Engineer: The target is a universal stress protein from Methanomicrobia, and the site is a stretch of strand with neighboring loops and helices.

Its sequence is: MTNSKLFEKILIATDGSEKNKSAVEEAVKIARACGSTVYAVYVMDESLMKSAVEVPIAENLYRRIRDEGEEAVNRVKESAQGVNLETFILSGRPARVITEFAEQKAVDLIVVGTQGKSGIERFLLGSVADEVIRNADCPVLAIKSRK

The starting minibinder, 94 residues long, is: GIEPLASQRLILRVPVEQSDGRIVEYIAVADVTLVREGRRRAAVVELPVERASTGELEGDLLLRIPESFLRRTGLSPEEVIARLVPITRSDNDQ

Predicted starting complex, target first:
């Protein structure tokens, strides 16, 4: 009856933004406590790339998105020293790719970031996080980016 | 859409032993809502976690647990929360 049986494989969905920092930190803490393998996943959103009809603009946009993904997963790598980490830059519809990847790897926990706002709202989910929460077959932990 | 079916509030006092042997007590006030999402059910947990000595909010989590996961593991939402809170509040300096 150990923590390792509960969360052996954790997926961190990262977009590289500062709002994800708290989510990455909490996921790493869970991974250290459970001895988990962590999958850091960035998804290049195909909808952002499909509108480009001019080749030089499309190539420049693809390169920028790919570089953004490399930065995002490298930031997780820097935060996850001592953790068994694998990084992935994938392409497609983000929520669908994340949930399908989680199934393929038999992920036990998906961690996503969310935006917190002061005032009357407790959690604001981005459309990707909301869709992942609704469709995943494993627990999803949403981390509010306060503090 | 998402349809709430039932709700319950749980208050957990969670002593957490830190790496230096200190015990830090946290209070987690968990609002657990059973929801229906189409043909599936899930427990949605809103979980602020405060340090008991100061009242300072140190965690604010949203956890969705599919009913299929609860059935497969034999765990209740309370049992999942009780395992998760100490993990997120311990200082792991290894």
């Amino acid at each position: 009856m150990t923590n390792s049986k509960l969360f052996e494989k954790i997926l961190i969905a990262t977009d590289g933004s500062e709002k994800n920092k708290s989510a990455v930190e909490e996921a790493v803490k869970i991974a250290r406590a459970c001895g988990s393998t962590v999958y850091a996943v960035y998804v290049m959103d195909e909808s952002l790339m499909k509108s480009a009809v001019e080749v030089p603009i499309a190539e420049n946009l693809y390169r920028r998105i790919r570089d953004e993904g490399e930065e995002a997963v490298n930031r997780v790598k820097e935060s996850a020293q001592g953790v068994n980490l694998e990084t992935f830059i994938l392409s497609g519809r983000p929520a669908r790719v994340i949930t399908e990847f989680a199934e393929q790897k038999a992920v036990d926990l998906i961690v996503v970031g969310t935006q917190g706002k002061s005032g009357i709202e407790r959690f604001l989910l981005g459309s990707v996080a909301d869709e992942v929460i609704r469709n995943a077959d494993c627990p999803v932990l949403a981390i509010k980016s306060r503090k | 859409g998402i349809e709430p079916l039932a709700s319950q509030r749980l208050i957990l006092r969670v002593p957490v032993e830190q790496s230096d042997g200190r015990i830090v007590e946290y209070i987690a006030v968990a609002d657990v809502t059973l929801v229906r999402e189409g043909r599936r059910r899930a427990a949605v947990v809103e979980l602020p976690v405060e340090r008991a000595s100061t009242g300072e909010l140190e965690g604010d989590l949203l956890l969705r647990i599919p009913e299929s996961f609860l059935r497969r593991t034999g765990l209740s939402p309370e049992e999942v929360i009780a395992r998760l809170v100490p993990i997120t509040r311990s200082d792991n300096d290894q």

How do they meet?

Analyst: The binder's fourth strand pairs with the target backbone at Val140 and Ala142, while its second helix lies against target Leu6, Ile30 and Ala33. Every structure and outcome here comes from a structural model, so each is a plausible prediction that no measurement has verified. Each candidate carries mutations in the binder and is compared with the incumbent, the best design so far.

Engineer: What does Ile87→Glu + Asn92→His do?

Analyst: Ile87, in the second helix, rests against target Asn3, Ile30 and Ala33; loop residue Asn92 has no regular partner. The pair is predicted to be harmful. Glu87 keeps Ile30 and Ala33, His92 stays free, and binder Arg89 loses its salt bridge to target Glu26, though contacts form elsewhere. A charge probably suits this nonpolar patch poorly.

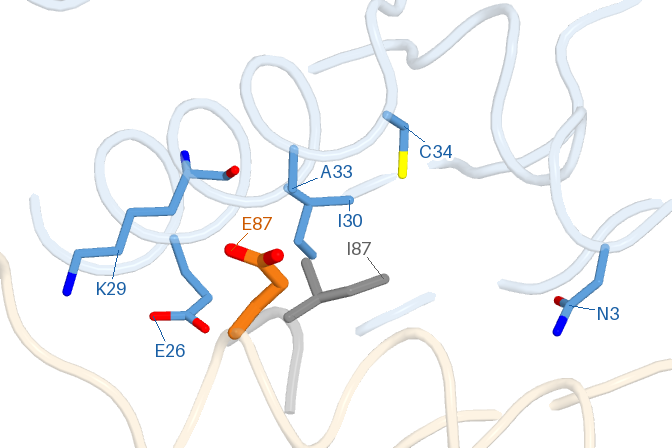
Ile87→Glu is shown near target Ile30 and Ala33, with the old side chain gray, the new one orange and target residues blue. In every panel, a dashed line is a polar contact in that particular model; some don't hold up in repeat predictions, and the text doesn't count them.

Engineer: And Pro48→Glu + Pro66→Ile?

Analyst: Pro48, in the third strand, grazes target Arg122, while Pro66, in the fourth, sits against target Asp137, Cys138 and Pro139. This candidate is predicted to be very harmful. No reliable binding arrangement emerges. Losing proline's compact ring at that target loop may matter, but either mutation could be responsible.

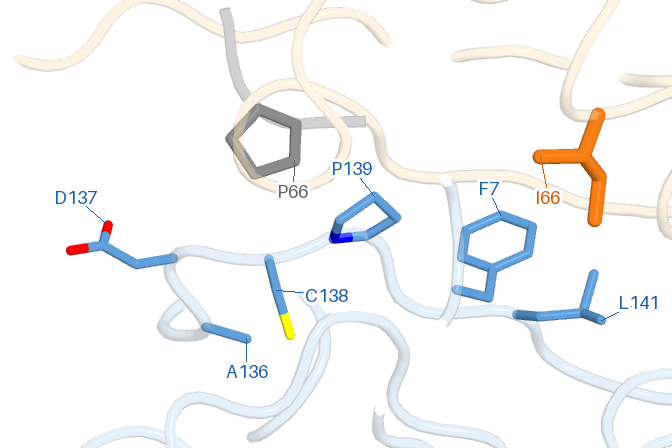
Pro66→Ile is overlaid on the incumbent's pose beside target Asp137, Cys138 and Pro139.

Engineer: How about Leu57→Gln + Pro66→Phe?

Analyst: Loop residue Leu57 makes no lasting contact, and Pro66 meets the target's 137–139 loop. The prediction is strongly harmful, and the binder cannot be placed with confidence. Phenylalanine may be too bulky for proline's spot.

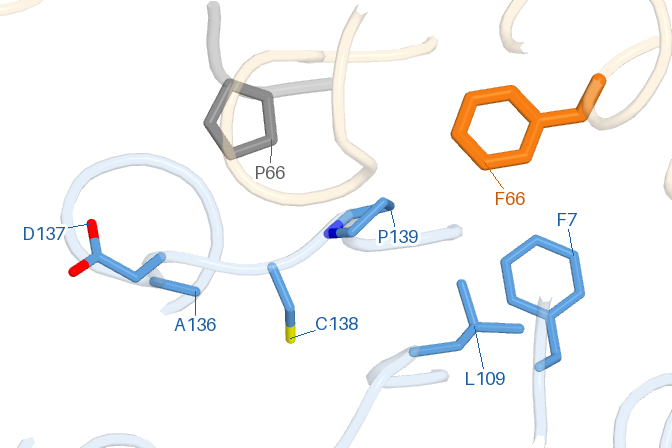
Pro66→Phe is superimposed on the incumbent's pose near target Phe7 and Pro139.

Engineer: What happens with Asp93→Asn alone?

Analyst: Asp93, in the binder's terminal loop, has no consistent partner. The mutation is predicted to be harmless but brings no gain, so the starting design remains the incumbent. Asn93 brushes target Arg32, and binder Pro48 and Ser90 gain contacts with target Arg122 and Lys29, respectively. The charge at 93 seems dispensable here.

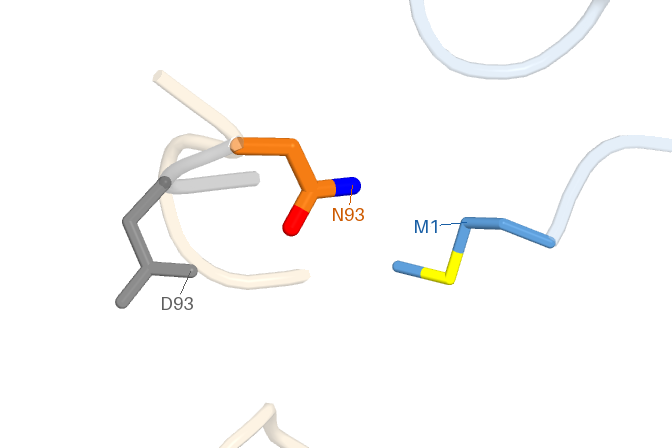
Asp93→Asn appears with target Met1.

Engineer: What about Leu61→Ile + Phe69→Leu?

Analyst: Leu61, on the pairing strand, touches target Leu141; Phe69, in the first helix, covers target Pro139. Together the mutations are predicted to be severely harmful, leaving no dependable pose. Both retain nonpolar character, which suggests that shape matters at one or both positions.

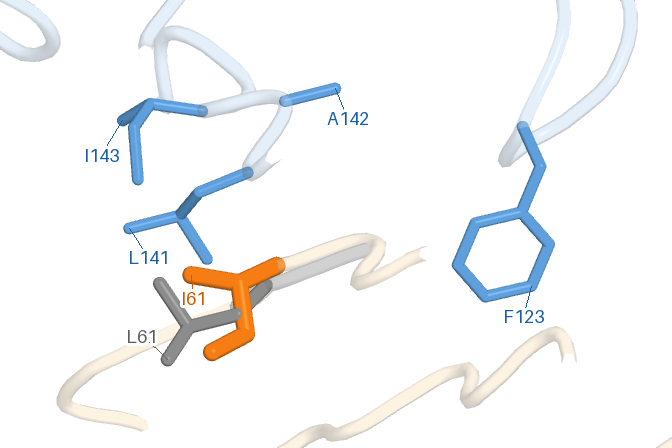
Leu61→Ile is drawn beside target Leu141, Ala142 and Ile143.

Engineer: How does Phe69→Glu + Ile87→Trp fare?

Analyst: Phe69 lies on target Pro139, and Ile87 on target Asn3, Ile30 and Ala33. A very harmful effect is predicted, and the new contacts cannot be trusted. Glutamate removes an aromatic face well suited to proline, while tryptophan may crowd the target helix; their effects are not separated.

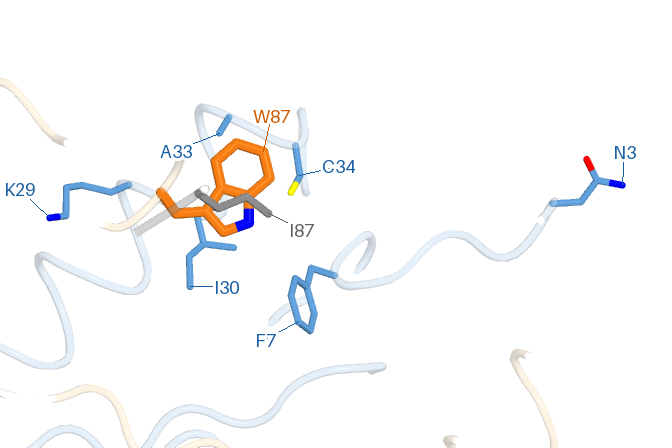
Ile87→Trp is shown among target Asn3, Ile30 and Ala33.

Engineer: And Ile2→Val + Glu37→Lys?

Analyst: Ile2, in the opening loop, leans on target Arg134, which Glu37 in the second strand only skims. This pair is predicted to be highly harmful. The binder's placement becomes uncertain. Lysine might repel the arginine, but such modest contacts hardly explain so large an effect.

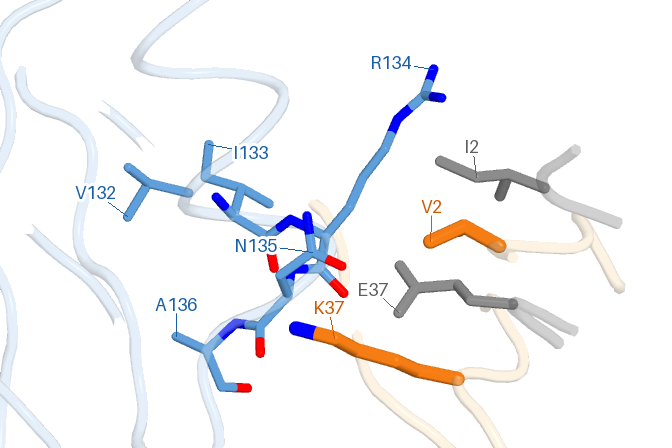
Ile2→Val + Glu37→Lys is overlaid on the incumbent's pose around target Arg134.

Engineer: What comes of Glu58→Gln + Pro66→Tyr?

Analyst: Both sit in the fourth strand, where Glu58 has no stable contact and Pro66 touches target Asp137 through Pro139. The candidate is predicted to be very harmful, with no convincing pose. Tyrosine adds bulk and removes proline's backbone restraint, either of which could disturb the fit.

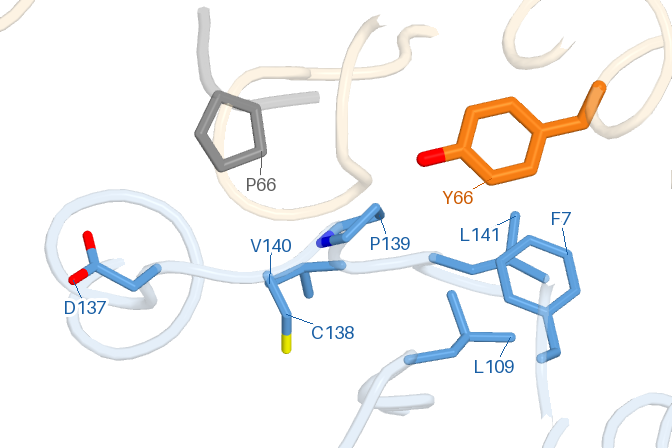
Pro66→Tyr is laid onto the incumbent's pose near target Asp137, Pro139 and Leu141.

Engineer: What does Gln8→Glu + Asp60→Glu do?

Analyst: Gln8, in the first strand, lacks a regular partner; Asp60, in the fourth, touches target Phe123. These mutations are predicted to be harmless, about level with the incumbent, and are not kept. Glu8 stays free, while Glu60 exchanges Phe123 for packing and a salt bridge with target Lys144. The exchange may simply break even.

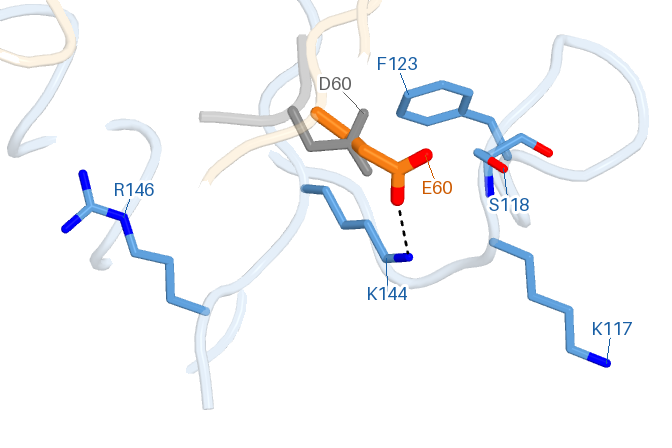
Asp60→Glu appears with target Phe123, Lys144 and Arg146.

Engineer: How about Pro66→Met + Ile87→Phe?

Analyst: Pro66 contacts the target's 137–139 loop, and Ile87 the patch around target Ile30. The predicted effect is severely harmful, with no trustworthy arrangement. Since other candidates lacking Pro66 fare similarly, this says little about phenylalanine at 87.

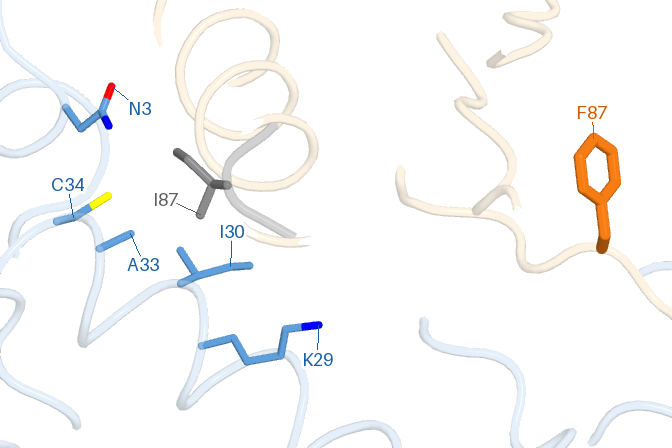
Ile87→Phe is superimposed on the incumbent's pose beside target Ile30 and Ala33.

Engineer: And Asp60→Met + Pro66→Tyr?

Analyst: Asp60 meets target Phe123, and Pro66 the target loop around Cys138. This combination is predicted to be very harmful, and its placement is unresolved. Tyr66 gives the same outcome with different companions, making it the likelier cause.

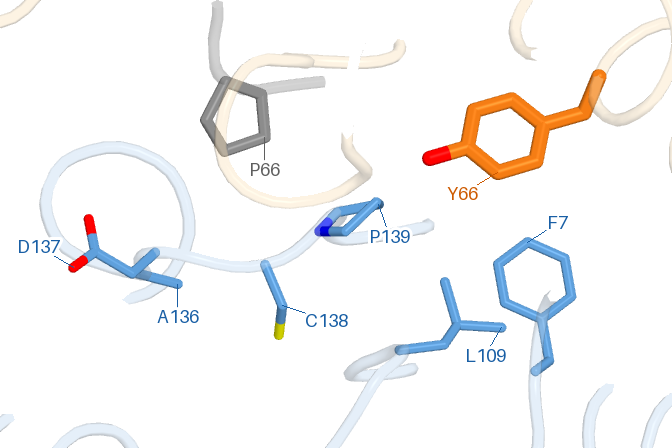
Pro66→Tyr is overlaid on the incumbent's pose by target Asp137, Cys138 and Pro139.

Engineer: What about Ile2→Gln + Pro66→Ile?

Analyst: Ile2 rests on target Arg134, and Pro66 on target Asp137 through Pro139. Changing both is predicted to be strongly harmful. Again no reliable pose appears. Proline's loss is the recurring suspect, although it always comes with another mutation.

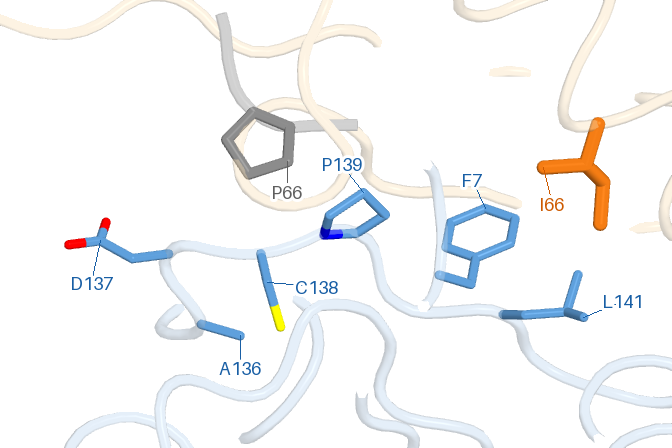
Pro66→Ile is laid onto the incumbent's pose near target Ala136 through Pro139.

Engineer: How does Leu61→Ala + Leu63→Asp compare?

Analyst: Both leucines project from the pairing strand onto target Leu141. Replacing them is predicted to be very harmful, with no dependable pose. Shortening one and charging the other probably strips away the nonpolar cover over Leu141.

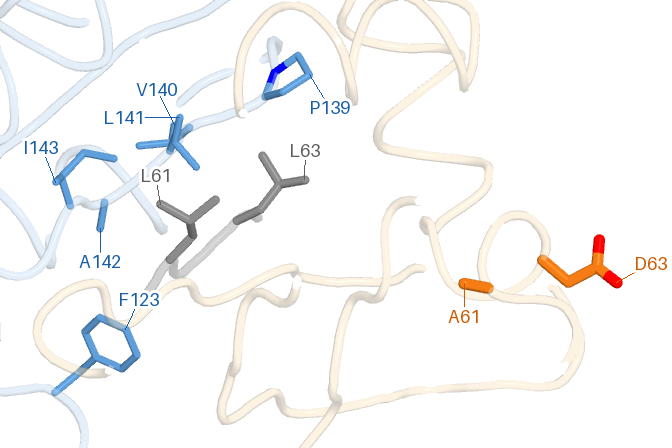
Leu61→Ala + Leu63→Asp is overlaid on the incumbent's pose around target Leu141.

Engineer: What happens with Ile87→Met alone?

Analyst: Ile87 touches target Asn3, Ile30 and Ala33. This mutation is predicted to be helpful, and the candidate becomes the incumbent. Met87 keeps Ile30 and Ala33, gives up Asn3 and reaches target Phe7 and Cys34. Its flexible, unbranched side chain probably follows this nonpolar surface better than isoleucine does, without glutamate's charge or an aromatic ring's bulk.

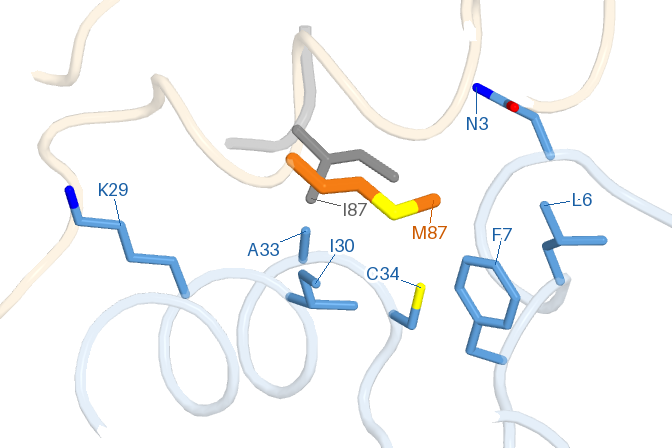
Ile87→Met is shown among target Phe7, Ile30, Ala33 and Cys34.

Engineer: With Met87 in place, what does Gly59→Leu + Asp60→Thr do?

Analyst: In this incumbent's fourth strand, Gly59 has no steady partner. Asp60 forms a salt bridge with target Arg122 and meets target Lys144 through packing and a backbone hydrogen bond. The pair is predicted to be helpful and is carried forward. Leu59 reaches target Glu26, while Thr60 keeps the backbone bond and touches target Phe123. Both new residues favor strands more than the old ones, so they may steady the pairing, though neither can be credited alone.

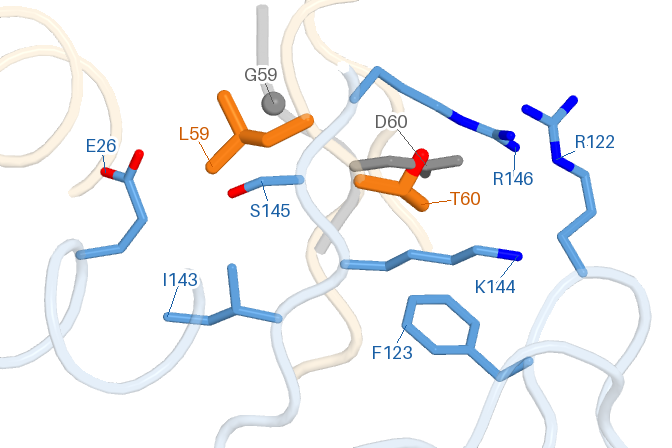
Gly59→Leu + Asp60→Thr appears with target Glu26, Phe123 and Lys144.

Engineer: How does Glu46→Asp + Arg64→Lys fare?

Analyst: Glu46, in the third strand, grazes target Glu121 through Phe123. Arg64, in the fourth, lies against target Ile133, hydrogen bonds to the backbone of Ile133 and Ala136, and pairs with target Val140. A helpful effect is predicted, making this the incumbent. Asp46 forms a salt bridge with target Lys144, and Lys64 retains the arginine's contacts except Ala136. Binder Glu58 also gains a backbone bond with target Lys147. The new bridge and longer pairing may account for the gain.

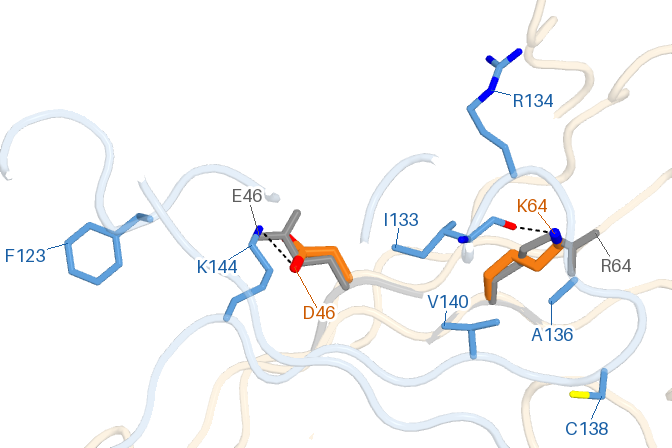
Glu46→Asp + Arg64→Lys is drawn with target Ile133, Val140 and Lys144.

Engineer: And Asp46→Pro + Leu84→His?

Analyst: Asp46 bridges to target Lys144, and Leu84, in the second helix, rests on target Ile30. The candidate is predicted to be severely harmful and is dropped. The binder shifts: Pro46 has no lasting contact, His84 meets target Phe7, and backbone bonds to target Ser145 and Lys147 disappear. Proline may distort the third strand, while the more polar histidine may suit Ile30 poorly.

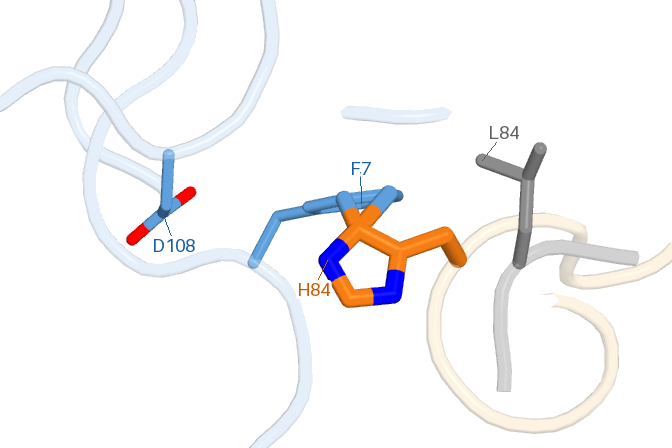
Leu84→His is shown near target Phe7 and Asp108, with the old binder laid onto the new pose.

Engineer: Which design comes out best overall?

Analyst: The one carrying Glu46→Asp + Gly59→Leu + Asp60→Thr + Arg64→Lys + Ile87→Met. It is predicted to be far better than the start, with a confidently modelled interface.

Its sequence is: GIEPLASQRLILRVPVEQSDGRIVEYIAVADVTLVREGRRRAAVVDLPVERASTGELELTLLLKIPESFLRRTGLSPEEVIARLVPMTRSDNDQ

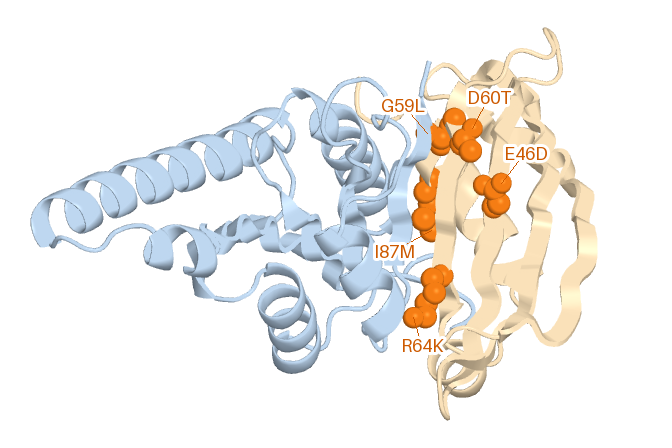
The whole final complex shows the target in pale blue, the binder in pale orange and side chains that differ from the start as orange spheres.

Engineer: What does this target want from a binder?

Analyst: The predictions favor a strand, binder positions 58 to 64, paired along target Val140 to Lys147. Leucines at 61 and 63 cover target Leu141, Leu59 with Thr60 suits the strand, and Lys64 reaches the backbone of target Ile133. Beyond it, compact Pro66 and aromatic Phe69 meet target Pro139. The second helix supplies nonpolar Leu84 and flexible Met87 to the patch around target Ile30. Binder Arg40, Asp46 and Arg89 complement the charges of target Asp137, Lys144 and Glu26, respectively.

The predictions disfavor replacing Pro66, putting proline at 46, or introducing polar or charged side chains at 63, 69, 84 and 87. Even conservative changes at 61 and 69 deserve caution, as do changes facing target Arg134. All these warnings come from paired mutations, so each position's share remains an inference.